Side-chain choices for a nanobody against ParE

The nanobody covers a patch of beta strands and adjoining loops on the plasmid stabilization system protein ParE from Actinomyces ruminicola. This surface includes the N-terminal strand, the start of the following helix and a nearby acidic turn. All structures and binding effects described here come from computation, and none has been measured.

Target sequence: MYQVVVLQSVRKTMSAINAQLINELNAPEAADRLTEAIIRTVDSLSTMPYRHPVYRPSRSLRHEYRYARARSHLVFYRIDQAEQVVTVTHIVHSSRDLDSHLD

Starting nanobody: QVQLVESGGGLVQAGGTLKLSCAASGSISGILLMAWYRQAPGKQRELVASINYLGSTNYADSVKGRFTISKDNAENTLYLRMNSLKPEDTAVYYCKARKDEDGNVPHYWGQGTQVTVSS

Predicted complex (target, then binder):
């Protein structure tokens, strides 16, 4: 079983997405569904975190990232097997240029 | 910069108890996880226990039920209570922290404290 830790930048991104859906798009139910999906996805990474695909970038990155889908968004994370830690590093809308948002 | 200082090591008889402390100081905001590692002579450093910022804990199989990790957030001190000590627990014990520094996650290590368990 892995410890799951979430970077502060990810928590800020989640808050910003939620605020945009509620305040700018008047879609509080969509905000709730997305937030719930992300939380469930993140919590699930405590077990079998290698089950999700490795992201294959078009450029060199400093780290190997894996990703899992939560509705319209991808949850990016890294695994430290020696310490048994999963670090959630990014949440990115699946339509975005992923290489520009990592590293 | 995070400074980690371990204390509480020593010589103890098999079956005994020790409590290790690790005082964290400096720029401690953003610590995601703290851990105890140990290294016996001639062996690789190994994870003993960890605790994350939400209080979730993890233990190596060899210490489950005997060791307890905890953290005092007011004192910024990590603890390891070690019960039912065995000679194979003899090692230098290191405190480690993972810190979120603007998306970079540097690791900080203490200097270590010796634990020796005599049979």
């Amino acid at each position: 079983m892995y410890q799951v830790v979430v970077l502060q930048s990810v928590r800020k991104t989640m808050s910003a997405i939620n605020a945009q859906l509620i305040n700018e798009l008047n879609a509080p139910e969509a905000a709730d569904r997305l937030t719930e999906a992300i939380i469930r996805t993140v919590d699930s990474l405590s077990t079998m975190p290698y089950r999700h695909p490795v992201y294959r970038p078009s450029r060199s990155l400093r780290h190997e990232y894996r990703y899992a889908r939560a509705r319209s968004h991808l949850v990016f994370y890294r695994i430290d097997q020696a310490e048994q830690v999963v670090t959630v590093t990014h949440i990115v809308h699946s339509s975005r240029d992923l290489d520009s948002h990592l590293d | 910069q995070v400074q980690l200082v371990e204390s509480g090591g020593g010589l103890v008889q098999a079956g005994g108890t020790l409590k290790l402390s690790c005082a964290a100081s400096g720029s401690i905001s953003g610590i995601l996880l703290m851990a105890w590692y140990r290294q016996a002579p001639g062996k690789q450093r190994e994870l003993v226990a960890s605790i994350n910022y939400l209080g979730s804990t993890n233990y190596a199989d060899s210490v489950k039920g005997r060791f307890t990790i905890s953290k005092d957030n007011a004192e910024n001190t990590l603890y390891l209570r070690m019960n039912s000590l065995k000679p194979e627990d003899t090692a230098v014990y290191y405190c480690k922290a993972r810190k979120d520094e603007d998306g970079n996650v540097p690791h900080y290590w203490g200097q270590g404290t010796q634990v020796t368990v005599s049979s």

Numbering runs sequentially along each chain, with no antibody scheme. At the start, the binder's CDR2 residues S50, N52, S56 and N58 surround target Q3. Binder L32 and Y53 rest on target V5, and binder D100 meets target L7 and Q8. At the acidic turn, binder K96 forms a salt bridge with target E83, while binder R98 pairs with target D80 and E83. Every edit is in the binder, and each variant is made from, and compared with, the best design so far.

The first variant combines G30N in CDR1 with S56N in CDR2 and scores above the start. Glycine has no steady contact, whereas N30 hydrogen bonds to target Q8. Position 56 keeps its backbone hydrogen bond to target Q3 but gives up the side-chain one. The new bond may outweigh that loss, though neither edit is tested alone. Both are carried forward.

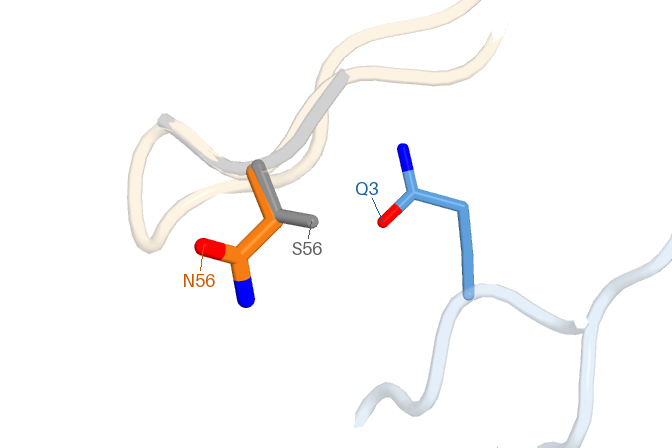
S56N beside target Q3, with the old side chain in gray, the new one in orange and the target in blue. Dashes in these pictures mark polar contacts in a single prediction; the text counts only contacts that most of the models share.

With N30K, N52A and V105S, the nanobody is predicted to bind far worse, and it cannot be placed reliably on the target. Alanine lacks the amide with which binder N52 hydrogen bonds to target Q3, and lysine replaces the asparagine bonded to target Q8. These seem likelier costs than the edit at binder V105, which only grazes target L7 and R78.

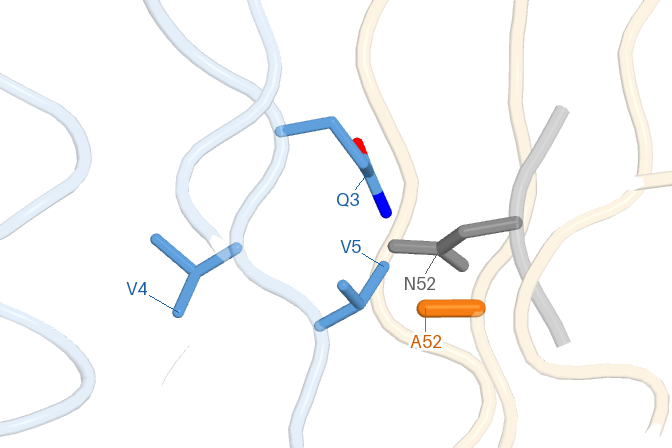
N52A with target Q3, V4 and V5.

S50N, N56D and T57N, all in CDR2, give a large predicted loss. Binder N50 still hydrogen bonds to target Q3 and adds a bond to the target E83 backbone, D56 keeps its backbone bond, and position 57 stays peripheral. Elsewhere, binder L33 trades target Q3 for V85, binder N52 gains target V5, and binder Y37 and K96 stop packing against E83. The disturbed packing may cost more than the new contacts return.

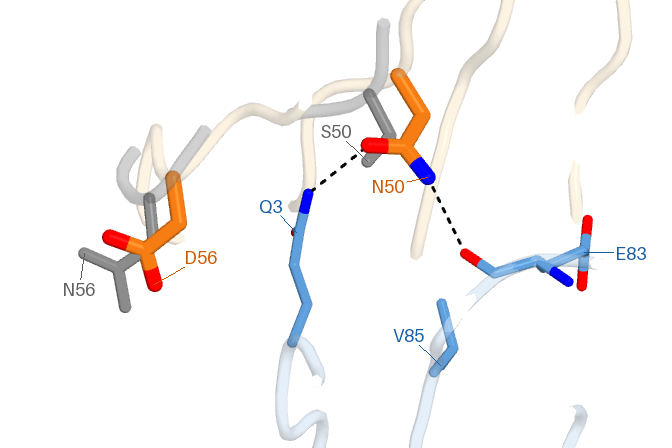
S50N and N56D with target Q3, E83 and V85.

The variant with I51L, L54K and N56K in CDR2 is predicted to bind better. Binder K56 retains the backbone bond to target Q3 and also packs against that residue, as lysine's long aliphatic stem allows. Binder K54 just reaches target D43, where leucine has no steady contact, and position 51 remains marginal. Extra packing and positive charge near an acidic residue are both plausible contributors. All three edits join G30N in the best design so far.

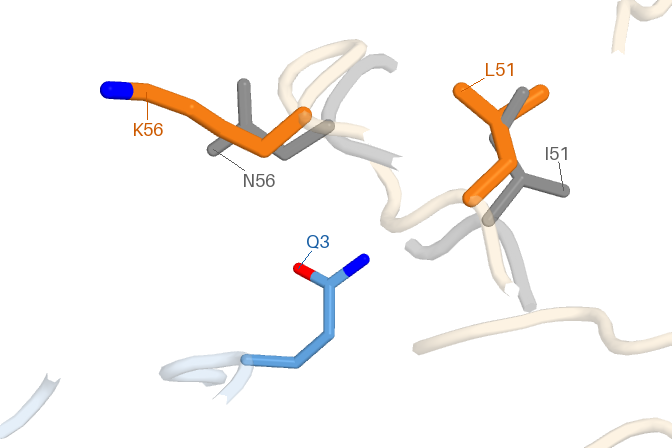
N56K and I51L beside target Q3.

N30R, K56R and R98L together score below that design. Leucine at CDR3 position 98 preserves packing against target V85 but cannot form the salt bridges to target D80 and E83. Binder Y37 and L47 also leave E83, although binder H107 moves against it. Binder N30 by now only brushes target Q8; R30 packs there but brings a like charge near target K12. Binder R56 keeps only the backbone bond to target Q3. Poorer charge matching is a reasonable explanation.

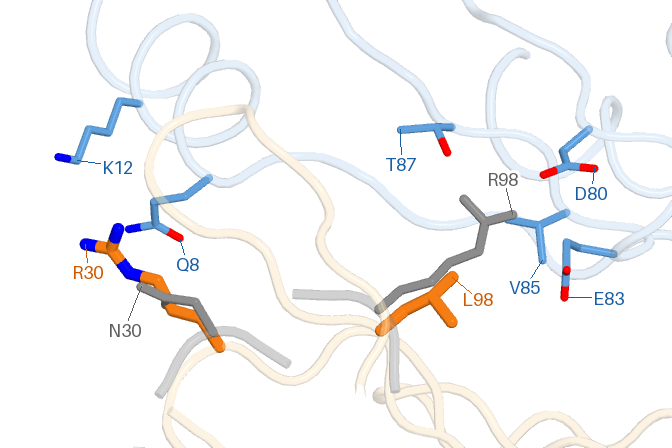
R98L and N30R with target Q8, K12, D80, E83 and V85.

Pairing Y53L with R98K is strongly disfavored by the calculation, which finds no dependable binding arrangement. In the best design so far, binder Y53 lies against target V5 and hydrogen bonds to the target V6 backbone, a bond that leucine's side chain cannot make. Lysine keeps the charge at 98, but may span the target's acids less well than arginine's broad guanidinium group.

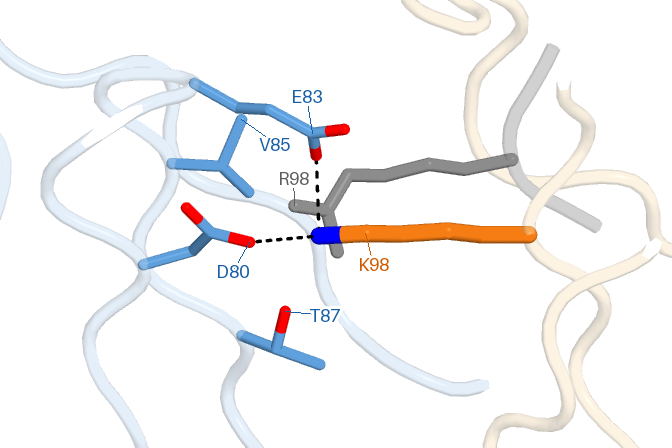
R98K with target D80, E83, V85 and T87.

A variant carrying S50M, N58V and V105I is far inferior by the score. Binder M50 packs against target Q3 and V85, V58 against target Q3, and I105 against target L7 and T87. However, position 50 loses its hydrogen bonds to Q3, and position 58 its bond to the target M1 backbone. Binder L33, Y37 and L47 lose packing too. Added hydrophobic contact appears to be a poor exchange for this polar network.

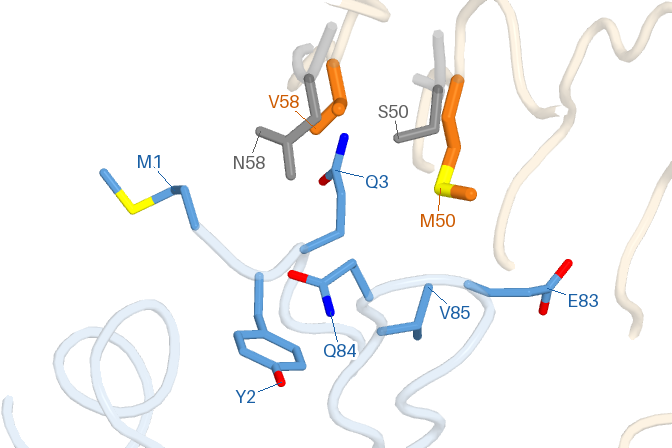
N58V and S50M with target M1, Q3, E83 and V85.

Y53W, D100N and G103A score far below the best design so far, leaving the complex without a trustworthy model. Tryptophan is bulkier than tyrosine and lacks its hydroxyl, so it may fit poorly by target V5 and V6. D100N removes a charge from the residue bonded to the target Q8 backbone, and G103A restricts the loop near target L7. Any of these could contribute.

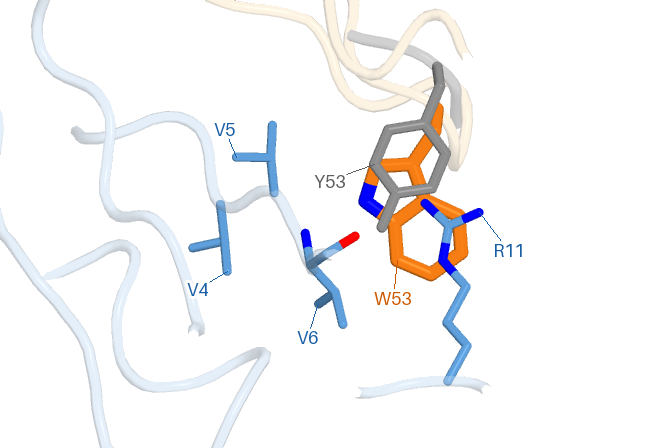
Y53W with target V4, V5, V6 and R11.

For S50G with Y53S, the result is a large predicted loss, and the binding geometry is uncertain. Glycine removes the hydroxyl that binder S50 offers target Q3. Serine at 53 has a hydroxyl, but is probably too short to cover target V5 and reach the V6 backbone as tyrosine does.

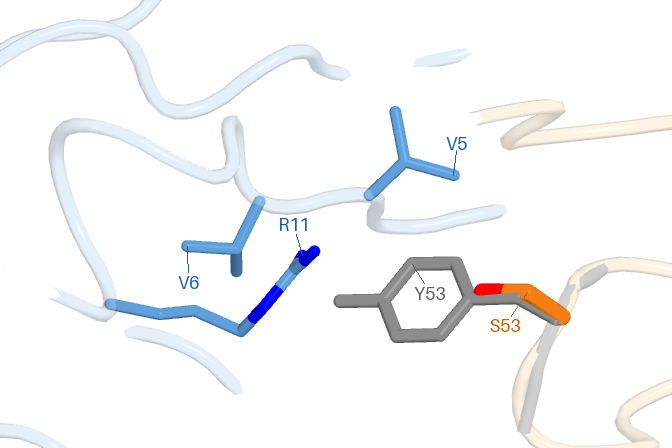
Y53S laid onto the earlier design's pose, with target V5, V6 and R11.

L51Q and R98S are predicted to bind far worse, with no convincing placement on the target. Binder L51 hardly meets target Q3, so its replacement has little direct contact to lose, though it could affect the nanobody's own packing. The clearer suspect is serine at 98, which has neither the length nor the charge to bridge target D80 and E83.

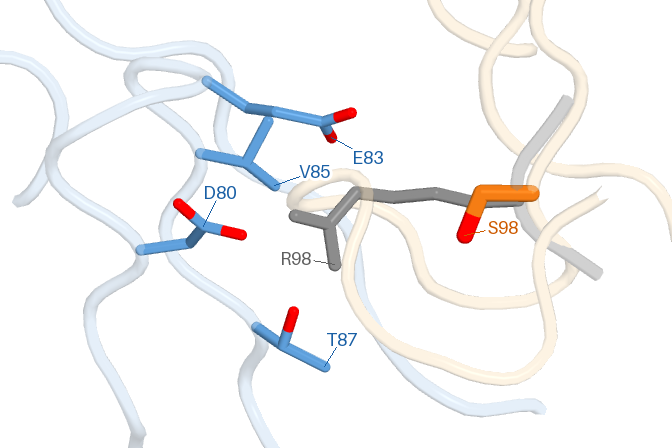
R98S laid onto the earlier design's pose, with target D80, E83, V85 and T87.

The calculation strongly disfavors N58Y combined with R98N. Binder Y58 packs against target M1 and Q3 but loses the hydrogen bond to the M1 backbone. Binder N98 only skims target E83, with no salt bridges. The nanobody shifts and its Y37 and L47 come off E83, which suggests a weakened hold on the acidic turn.

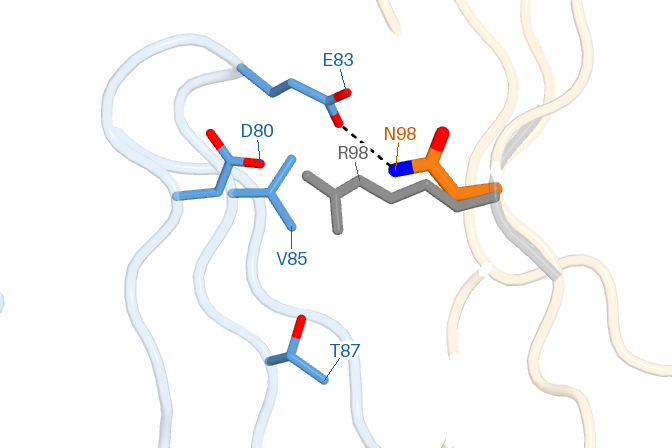
R98N with target D80, E83, V85 and T87.

Introducing L33Y, Y53F and K56I brings a large predicted loss, and no reliable complex emerges. Phenylalanine keeps the ring at 53 but lacks the hydroxyl for bonding to the target V6 backbone. The other edits put a larger ring and a branched side chain where binder L33 and K56 lie against target Q3, so the hydroxyl cannot be singled out.

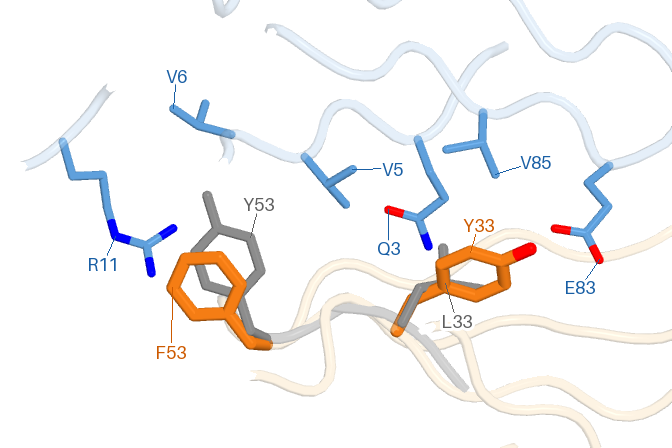
L33Y and Y53F laid onto the earlier design's pose, with target Q3, V5, V6 and E83.

S50F plus R98K scores far below the best design so far, and its position on the target is unresolved. Phenylalanine puts a bulky nonpolar ring where a small serine hydrogen bonds to target Q3, which may crowd the site. R98K again accompanies another potentially disruptive edit, so lysine's own effect remains unknown.

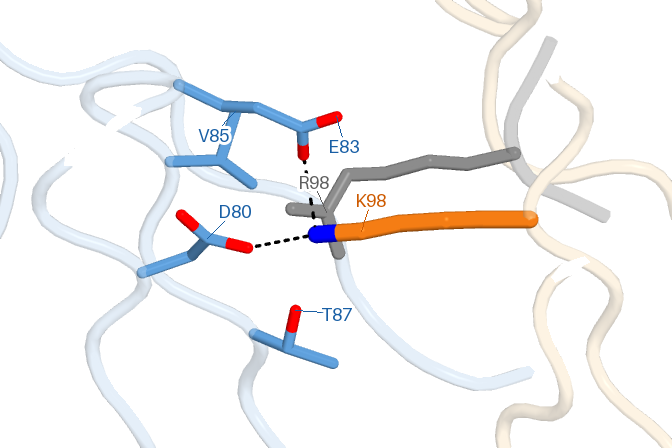
R98K beside target D80, E83, V85 and T87.

The combination of N30G, K54D and R98D is far inferior by the score. Binder D98 loses the salt bridges and puts a negative charge near target D80 and E83, probably repelling them. Binder D54 grazes target R11 instead of D43, and position 30 stays marginal at target Q8. The nanobody shifts, gaining packing on target V5, L7 and R11, but losing its framework contacts with E83 and the bond from binder N52 to target Q3.

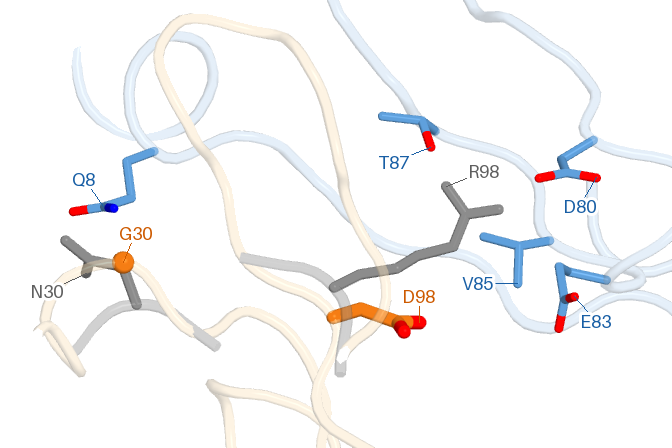
R98D and N30G with target Q8, D80, E83 and V85.

R98P, D100T and G103Y, all in CDR3, are heavily disfavored by the calculation, and no credible pose results. Proline removes the charge facing target D80 and E83 and constrains the backbone. Threonine alters the residue that meets target L7 and Q8, while tyrosine replaces a flexible glycine. The loop may lose both its contacts and its shape.

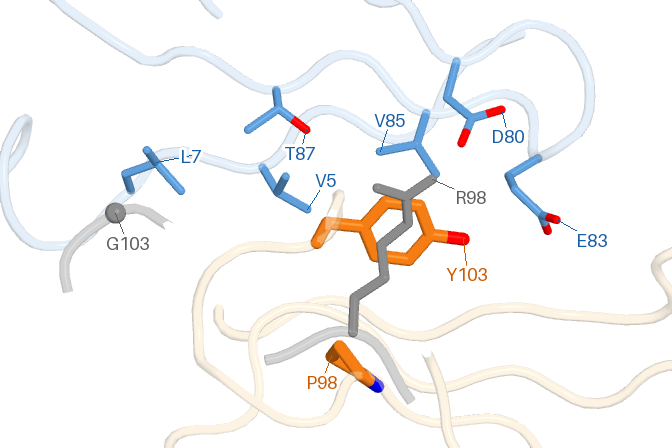
R98P and G103Y laid onto the earlier design's pose, with target L7, D80, E83 and V85.

With L32N, Y53I and K54N, the design is predicted to bind worse. Binder N32 still packs against target V5, but I53 and N54 have no steady contacts, so the tyrosine's hold on target V5 and V6 is gone. Binder R98 gains a hydrogen bond to target T87 while losing packing on target D80, and binder Y37 and L47 leave target E83. The contacts do not explain why this loss is milder than in the other variants that replace Y53.

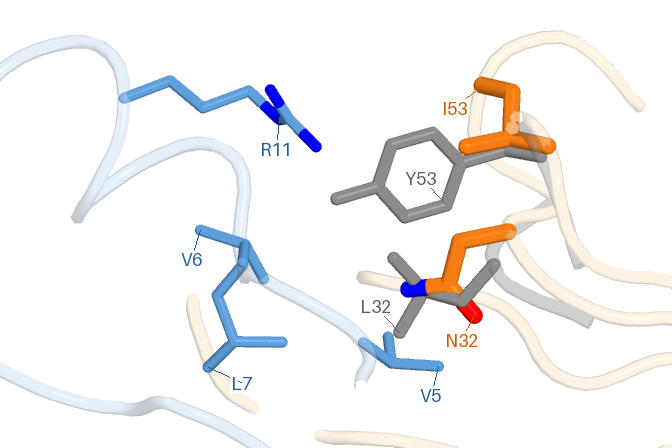
L32N and Y53I with target V5, V6, L7 and R11.

A large predicted loss follows from N30L, R98T and G103N, with no well-defined bound structure. Binder N30 and G103 make only glancing contact with target Q8 and L7, respectively. The short, neutral threonine facing the target's acidic turn therefore looks the likeliest cause, though replacing glycine could also reshape CDR3.

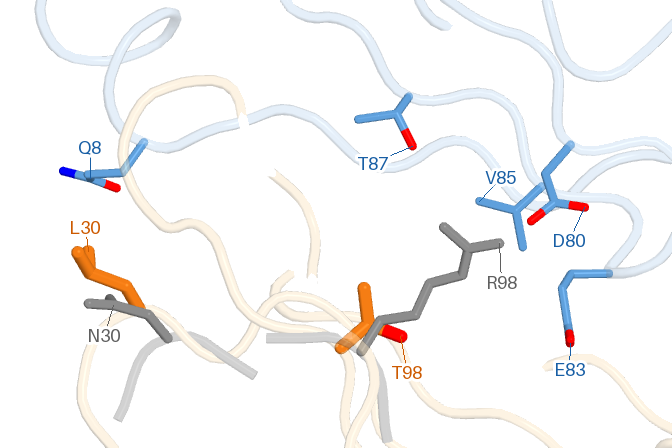
R98T and N30L with target Q8, D80, E83 and V85.

L32Y together with R98I is predicted to bind far worse, and the nanobody finds no secure placement. Isoleucine might cover target V85 as leucine does, but it cannot pair with the neighboring acids. Tyrosine may also be too large for the space that binder L32 fills against target V5.

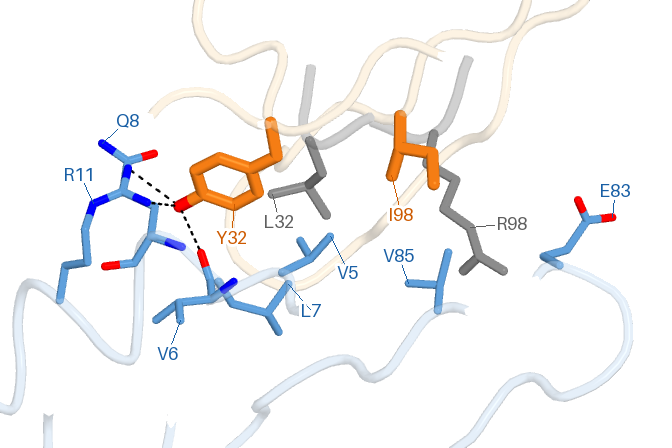
R98I and L32Y with target V5, L7, E83 and V85.

The variant with R98Y, G103E and H107P scores far below the best design so far and yields no dependable structure of the complex. Tyrosine cannot replace arginine's salt bridges, and glutamate adds negative charge to a loop facing target D80 and E83. Binder H107 only brushes those acids, so proline there may act mainly through the backbone.

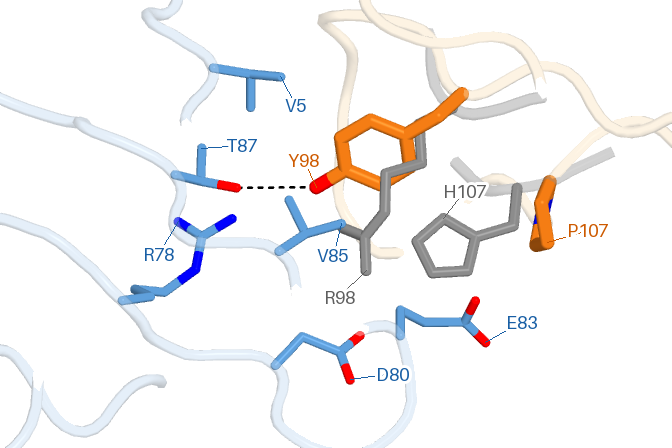
R98Y and H107P with target R78, D80, E83 and V85.

The best design overall is the fourth variant, which carries G30N, I51L, L54K and S56K relative to the start. It scores far above the starting nanobody, and its interface is predicted with moderate confidence.

Final nanobody: QVQLVESGGGLVQAGGTLKLSCAASGSISNILLMAWYRQAPGKQRELVASLNYKGKTNYADSVKGRFTISKDNAENTLYLRMNSLKPEDTAVYYCKARKDEDGNVPHYWGQGTQVTVSS

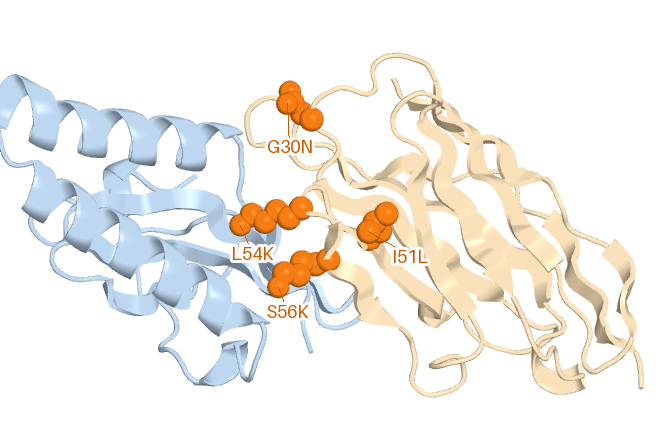
The whole final complex, with the target in pale blue, the binder in pale orange and the side chains that differ from the start as orange spheres.

The predictions favor positive charge against target D80 and E83, supplied by binder K96 and R98, with framework Y37 and L47 packed against E83. Arginine seems to suit position 98 because it reaches both acids while lying on target V85. Every variant replacing it scores lower, even with lysine, although no edit at any position is tested alone.

Around target Q3, the predictions favor small polar side chains at binder S50, N52 and N58, with L33 alongside. Binder position 56 bonds through its backbone and appears more tolerant, with lysine adding packing. Further along the strand, the favored binder has L32 and Y53 on target V5, the tyrosine bonded to the target V6 backbone, and D100 at target L7 and Q8.

The predicted gains come from variants that leave this core intact and adjust its rim, with asparagine at binder position 30 and lysines at 54 and 56. What the predictions suggest avoiding is a neutral or acidic residue at 98, extra bulk or lost hydrogen bonds at 50, 52 and 58, and replacement of the tyrosine at 53.